# Design review: an antibody Fv against a DUF5082 domain-containing protein

The target was a DUF5082 domain-containing protein from Butyrivibrio.

Target sequence: MNRSDKRSEIKKLDEQIKEFEAKIFKLEETYKEVKIHYNNIIKKVYEPQKAYDMSPFAVCGKEAQAEAEKYKERIVTELEKSLSDTSKFLSQIVVIKEKILKEKKDCEDKKKALETELDTIS

Starting Fv, with heavy (H:) and light (L:) chains each numbered sequentially: VH: EVQLVQSGAEVKKPGSSVKVSCKASGGTFSNVAFSWVRQAPGQGLEWMGAIIPNPSYTNYAQKFQGRVTITADESTSTAYMELSSLRSEDTAVYYCARHSFAPHEGDYWGQGTLVTVSS VL: NFMLTQPHSVSESPGKTVTISCTRSSGDIGRWDVQWYQQRPGSAPTTVIYENDERSSGVPDRFSGSIDSSSNSASLTISGLKTEDEADYYCQSDDFSLGGEVFGGGTKLTVL

Every statement about binding rests on a computed assessment of a modelled structure, and nothing was measured.

## Round 1: H:Y57R and L:D95E

Together, H:Y57R and L:D95E left computed binding about the same, and the starting design remained the parent. In CDR-H2, H:Y57 had rested against target V95, E98 and K99. The arginine gave up V95 but still lay along E98 and K99, and it hydrogen-bonded to the E98 backbone. In CDR-L3, L:D95 had made no steady contact, and the glutamate only grazed target K97.

Elsewhere, H:N31, L:E51 and L:L98 gained hydrogen bonds, while H:H104 lost its bond to target N39, and H:N31 and H:F101 lost some packing. These shifts may have cancelled out.

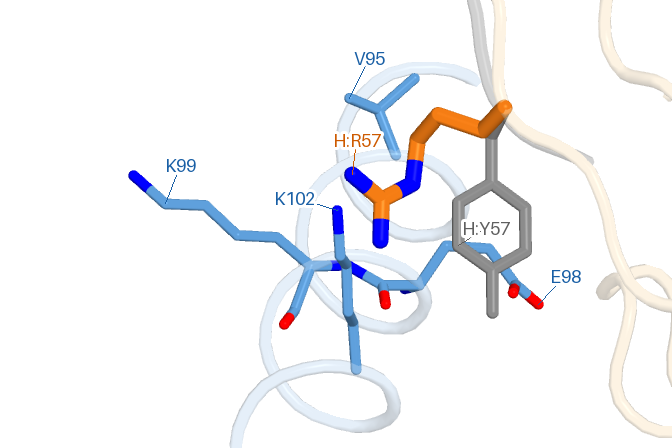
H:Y57R near target V95, E98, K99 and K102, with the parent laid onto the new pose, the old side chain gray, the new one orange and target residues blue. In every panel, a dashed line is a polar contact in that particular model; the text counts only contacts that most of the models share.

## Round 2: L:F96K

The L:F96K variant was predicted to bind far more weakly than the parent and was dropped. This CDR-L3 phenylalanine had packed against target E28, Y31, V94 and K97, with its backbone hydrogen-bonded to K97. The variant could not be placed on the target with confidence, so its contacts were unknown. Lysine probably failed to cover the patch as a flat ring did, and it would have brought a positive charge close to K97.

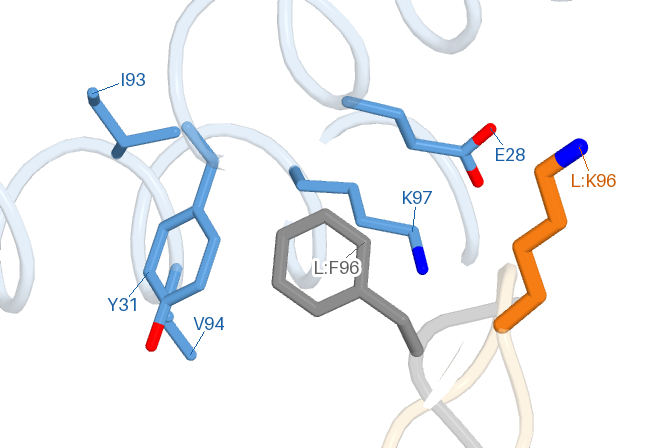
L:F96K laid onto the parent's pose, with target E28, Y31, I93, V94 and K97.

## Round 3: H:P103A and L:F96Q

Computed binding went down sharply with H:P103A and L:F96Q, and neither was kept. H:P103 in CDR-H3 had sat against target K35, Y38 and L90, and no reliable pose emerged for the variant. Alanine offered less surface and a looser backbone, while glutamine put a polar amide where the aromatic ring had been. The result fitted a need for that ring at L:96, although the loss could not be assigned to either edit alone.

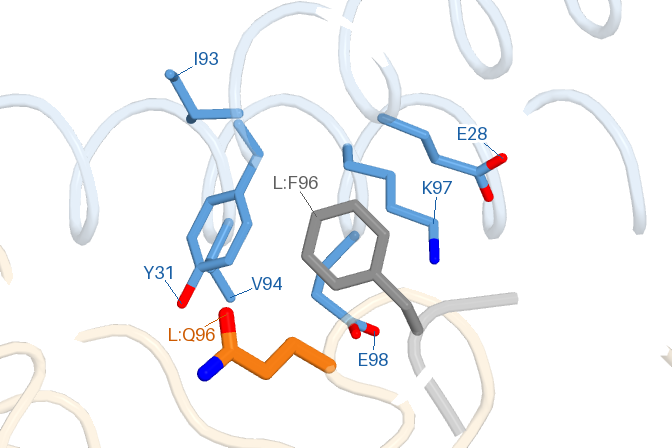
L:F96Q superimposed on the parent's pose, among target E28, Y31, I93, V94, K97 and E98.

## Round 4: H:I52T

With H:I52T, the Fv was expected to be a much weaker binder, so the parent stood. H:I52 in CDR-H2 had made a hydrophobic contact with target V95. Threonine kept the branched shape but was smaller and carried a hydroxyl, plausibly a poor partner for valine. The modelled complex was too uncertain to confirm this.

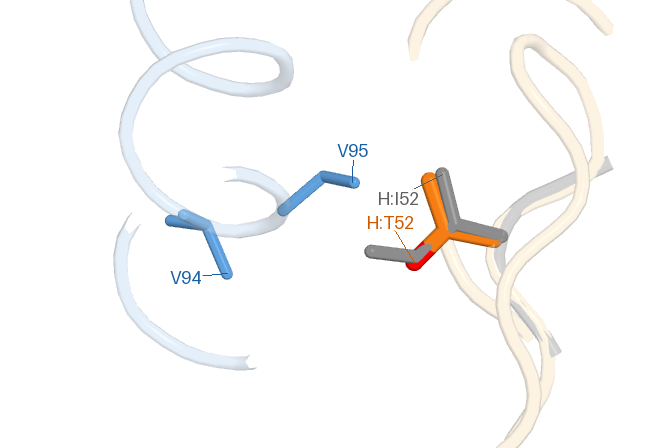
H:I52T placed on the parent's pose beside target V94 and V95.

## Round 5: H:Y57N

H:Y57N lowered computed binding and was not carried forward. No trustworthy pose showed what became of the tyrosine's contacts with target V95, E98 and K99. Arginine had been tolerated here alongside L:D95E, which suggested that reach mattered more than aromaticity. Tyrosine and arginine could both lie along E98 and K99, whereas asparagine may have been too short.

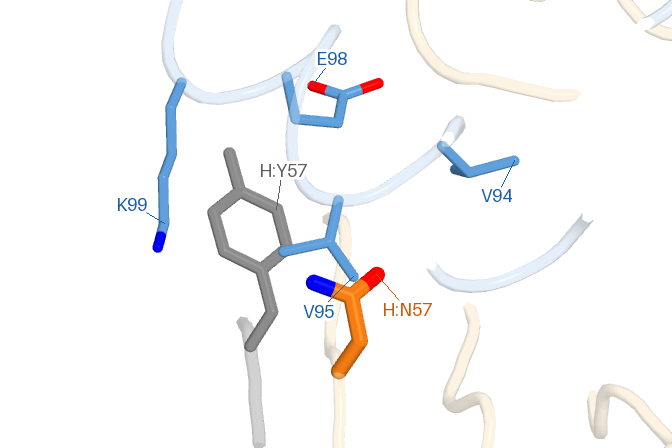
H:Y57N with target V94, V95, E98 and K99.

## Round 6: H:I52F and L:D95K

The variant carrying H:I52F and L:D95K was predicted to bind more weakly, and the parent was retained. Its position on the target was uncertain. Phenylalanine may have been too bulky for the place where isoleucine met target V95. Alternatively, reversing the charge at L:95, which had no steady contact, may have disturbed CDR-L3 or repelled target K97. The round did not separate these possibilities.

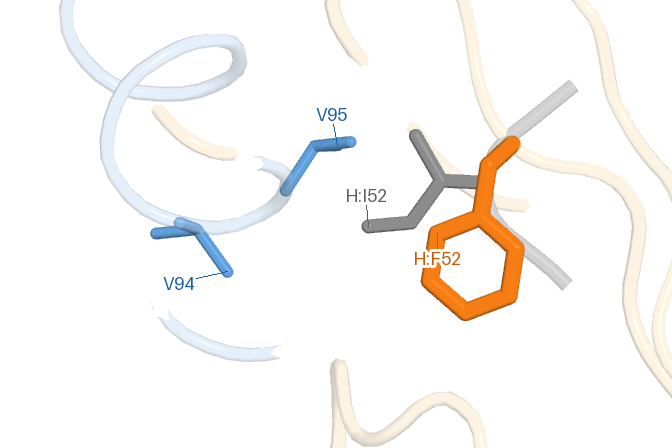
H:I52F next to target V94 and V95.

## Round 7: H:P55W

The H:P55W variant was predicted to bind more tightly and became the parent. The CDR-H2 proline had touched only target V95. Tryptophan kept that contact, spread along the helix to S91 and Q92, and hydrogen-bonded to S91. An indole, with its broad face and NH donor, probably suited this mix of nonpolar and polar surface. Elsewhere, the L:L98 backbone gained a hydrogen bond to target E98, and H:Y57 lost contact with target K99.

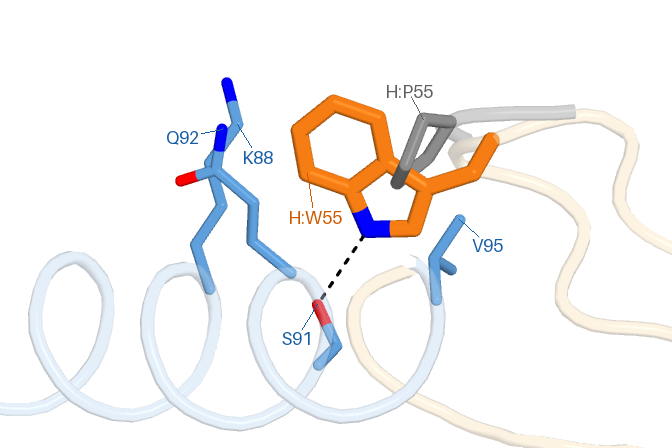
H:P55W alongside target K88, S91, Q92 and V95.

## Round 8: H:F101L

H:F101L sent computed binding far below that of the new parent and was discarded. H:F101 in CDR-H3 had lain against target S91 and V94, and the leucine variant yielded no dependable pose. Since leucine was also hydrophobic, the site appeared to need the size or flat shape of the ring.

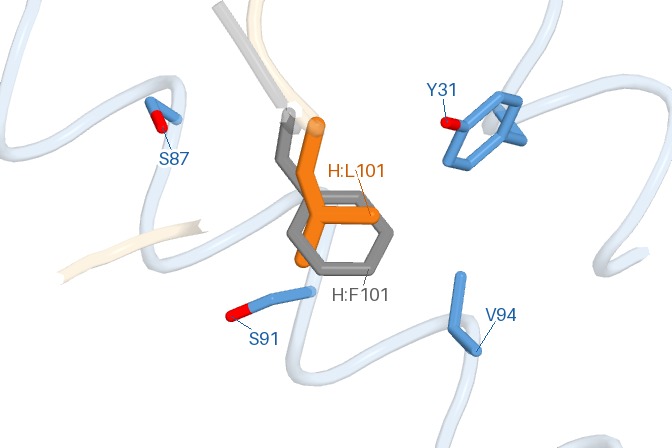
H:F101L overlaid on the parent's pose, with target Y31, S87, S91 and V94.

## Round 9: L:E51Q

After L:E51Q, the Fv was expected to be a far weaker binder, and the glutamate stayed. In the parent, this CDR-L2 residue packed against target K35, formed a salt bridge with it and hydrogen-bonded to target N39. Glutamine had nearly the same shape and could still form hydrogen bonds, so the missing negative charge was the likeliest cause. The variant's own contacts could not be established.

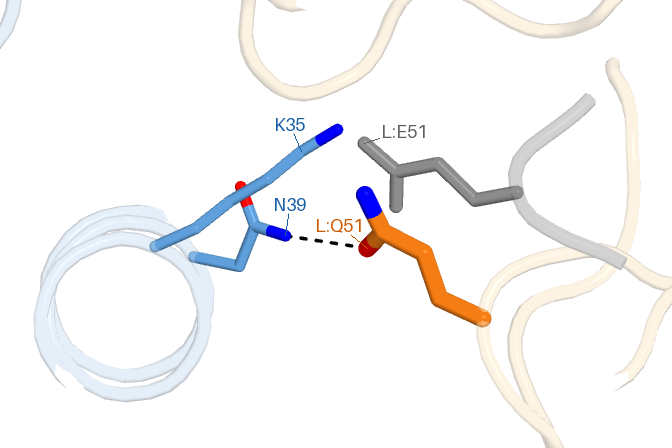
L:E51Q with target K35 and N39.

## Round 10: H:H104G and L:V34I

Combining H:H104G with L:V34I brought a large fall in computed binding, and both were left behind. In this parent, H:H104 in CDR-H3 leaned on target I42, while L:V34 in CDR-L1 had no lasting target contact. The variant had no convincing pose. Glycine would have removed the histidine's packing and loosened the loop, but the larger isoleucine could also have disturbed the Fv internally.

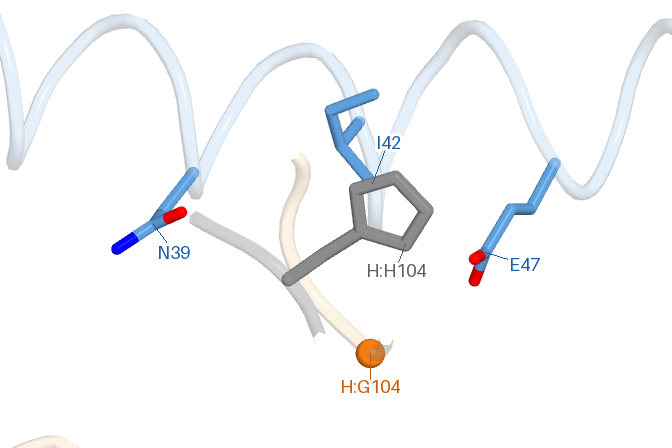
H:H104G set onto the parent's pose near target N39, I42 and E47.

## Round 11: L:L98I

L:L98I made little difference to predicted binding, and the parent was unchanged. The CDR-L3 leucine had reached target E98 through a backbone hydrogen bond, whereas isoleucine made no steady contact. Neither that bond nor the exact shape of the side chain seemed essential in this parent.

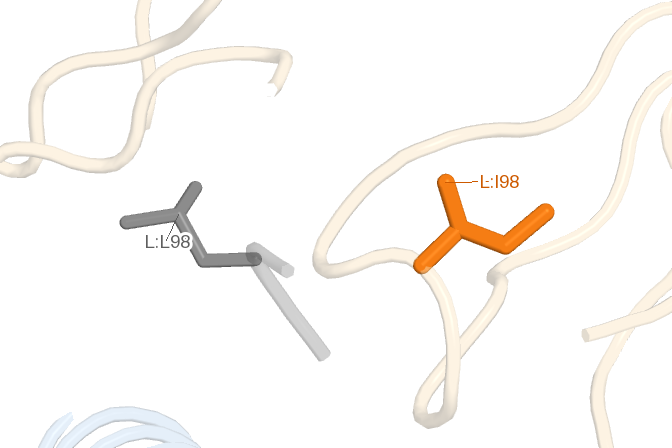
L:L98I with the parent laid onto the new pose and no target residue close enough to draw.

## Round 12: L:G99S

Computed binding went up with L:G99S, which joined H:P55W in the parent. Glycine and serine at this CDR-L3 position both made a backbone hydrogen bond to target E98, and elsewhere L:E51 stopped packing against target K35. These contacts did not explain the gain. One possibility was that replacing glycine made the loop less flexible and steadied it against E98.

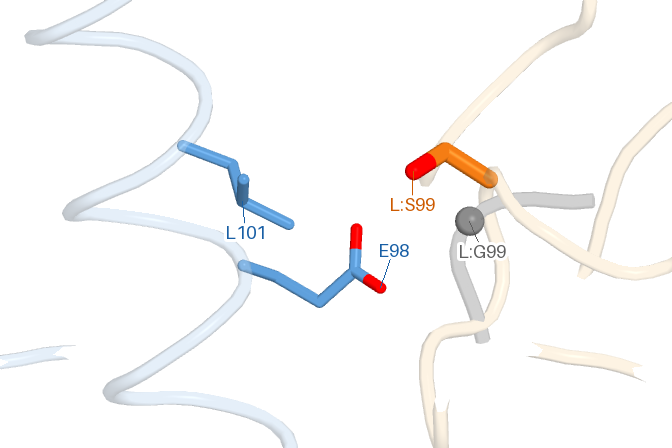
L:G99S beside target E98 and L101.

## Round 13: H:A33I and H:G106P

With H:A33I and H:G106P, the design was expected to be a stronger binder, and both edits passed into the parent. Neither H:33 in CDR-H1 nor H:106 in CDR-H3 made steady target contact before or after. However, H:N31 gained hydrogen bonds to target S91 and the S87 backbone, while losing its bonds to S84 and its packing against S87. The H:F101 backbone also gained a hydrogen bond to target K35.

The effect was probably indirect, with isoleucine filling space among the loops or proline stiffening CDR-H3. Neither edit was tested alone.

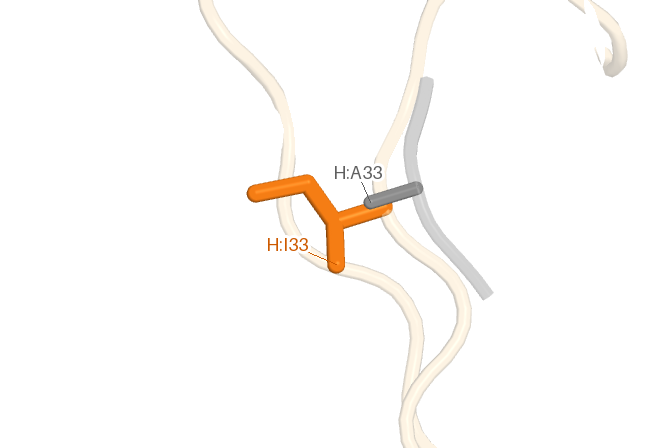
H:A33I, with no target residue near enough to be shown.

## Round 14: L:S99R

The L:S99R variant was predicted to bind about as tightly as the parent and was not adopted. In this parent, serine hydrogen-bonded to target E98 through both backbone and side chain. Arginine kept only the backbone bond, added packing against target L101 and brought its charge near the similarly positive target K97. These changes may have balanced, or the position may mainly have needed a less flexible residue than glycine.

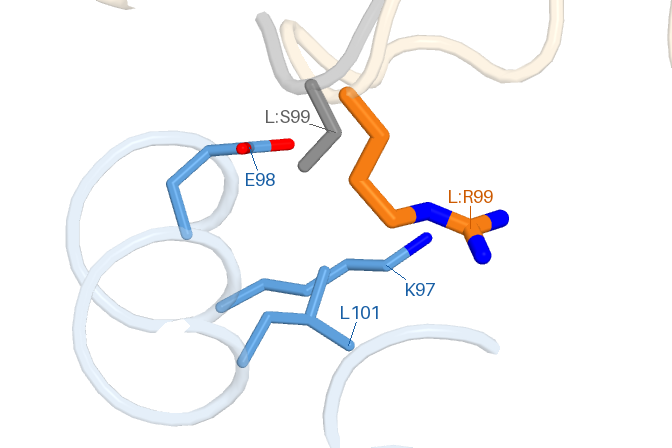
L:S99R among target K97, E98 and L101.

## The final design: H:A33I, H:P55W, H:G106P and L:G99S

The best design came from round 13 and was predicted to bind far more tightly than the start, with a confidently modelled interface.

Final Fv: VH: EVQLVQSGAEVKKPGSSVKVSCKASGGTFSNVIFSWVRQAPGQGLEWMGAIIPNWSYTNYAQKFQGRVTITADESTSTAYMELSSLRSEDTAVYYCARHSFAPHEPDYWGQGTLVTVSS VL: NFMLTQPHSVSESPGKTVTISCTRSSGDIGRWDVQWYQQRPGSAPTTVIYENDERSSGVPDRFSGSIDSSSNSASLTISGLKTEDEADYYCQSDDFSLSGEVFGGGTKLTVL

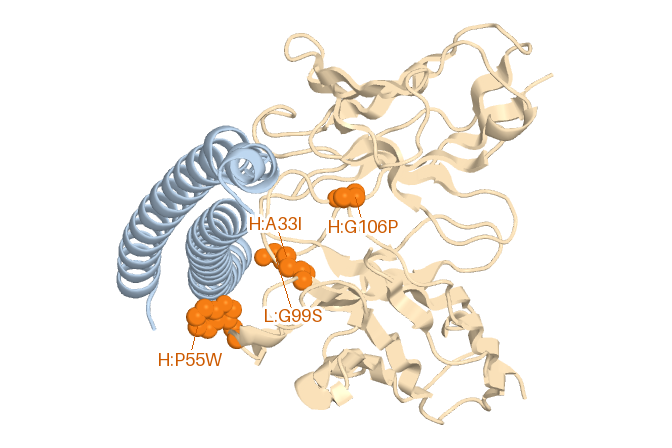
The whole final complex, with the target pale blue, the binder pale orange and the side chains that differ from the start as orange spheres.

## What this target wanted from a binder

The predictions favored large, well-fitted side chains over the target helix around S91, V94 and V95. H:W55 covered S91, Q92 and V95, H:F101 covered L90, S91 and V94, and L:F96 spanned from I93, V94 and K97 across to E28 and Y31. Aromatic rings were preferred at these positions, while H:57 appeared to need a long side chain beside target E98 and K99. H:P103 and H:H104 extended the interface along target K35 to K43, though they were only changed in paired edits.

Polar contacts surrounded this core. H:N31 bonded to target S87 and S91, L:R31 formed salt bridges with target E28 and E29, and H:N59 and L:S97 through L:S99 bonded to target E98. The predictions also favored serine or arginine over glycine at L:99, and H:I33 together with H:P106, possibly for loop support.

The clearest things to avoid were lysine at L:96, leucine at H:101, asparagine at H:57, threonine at H:52 and glutamine at L:51. H:I52 and L:E51 were not among the final model's contacts, yet conservative edits to each had sharply reduced computed binding in earlier parents, so the predictions favored keeping both.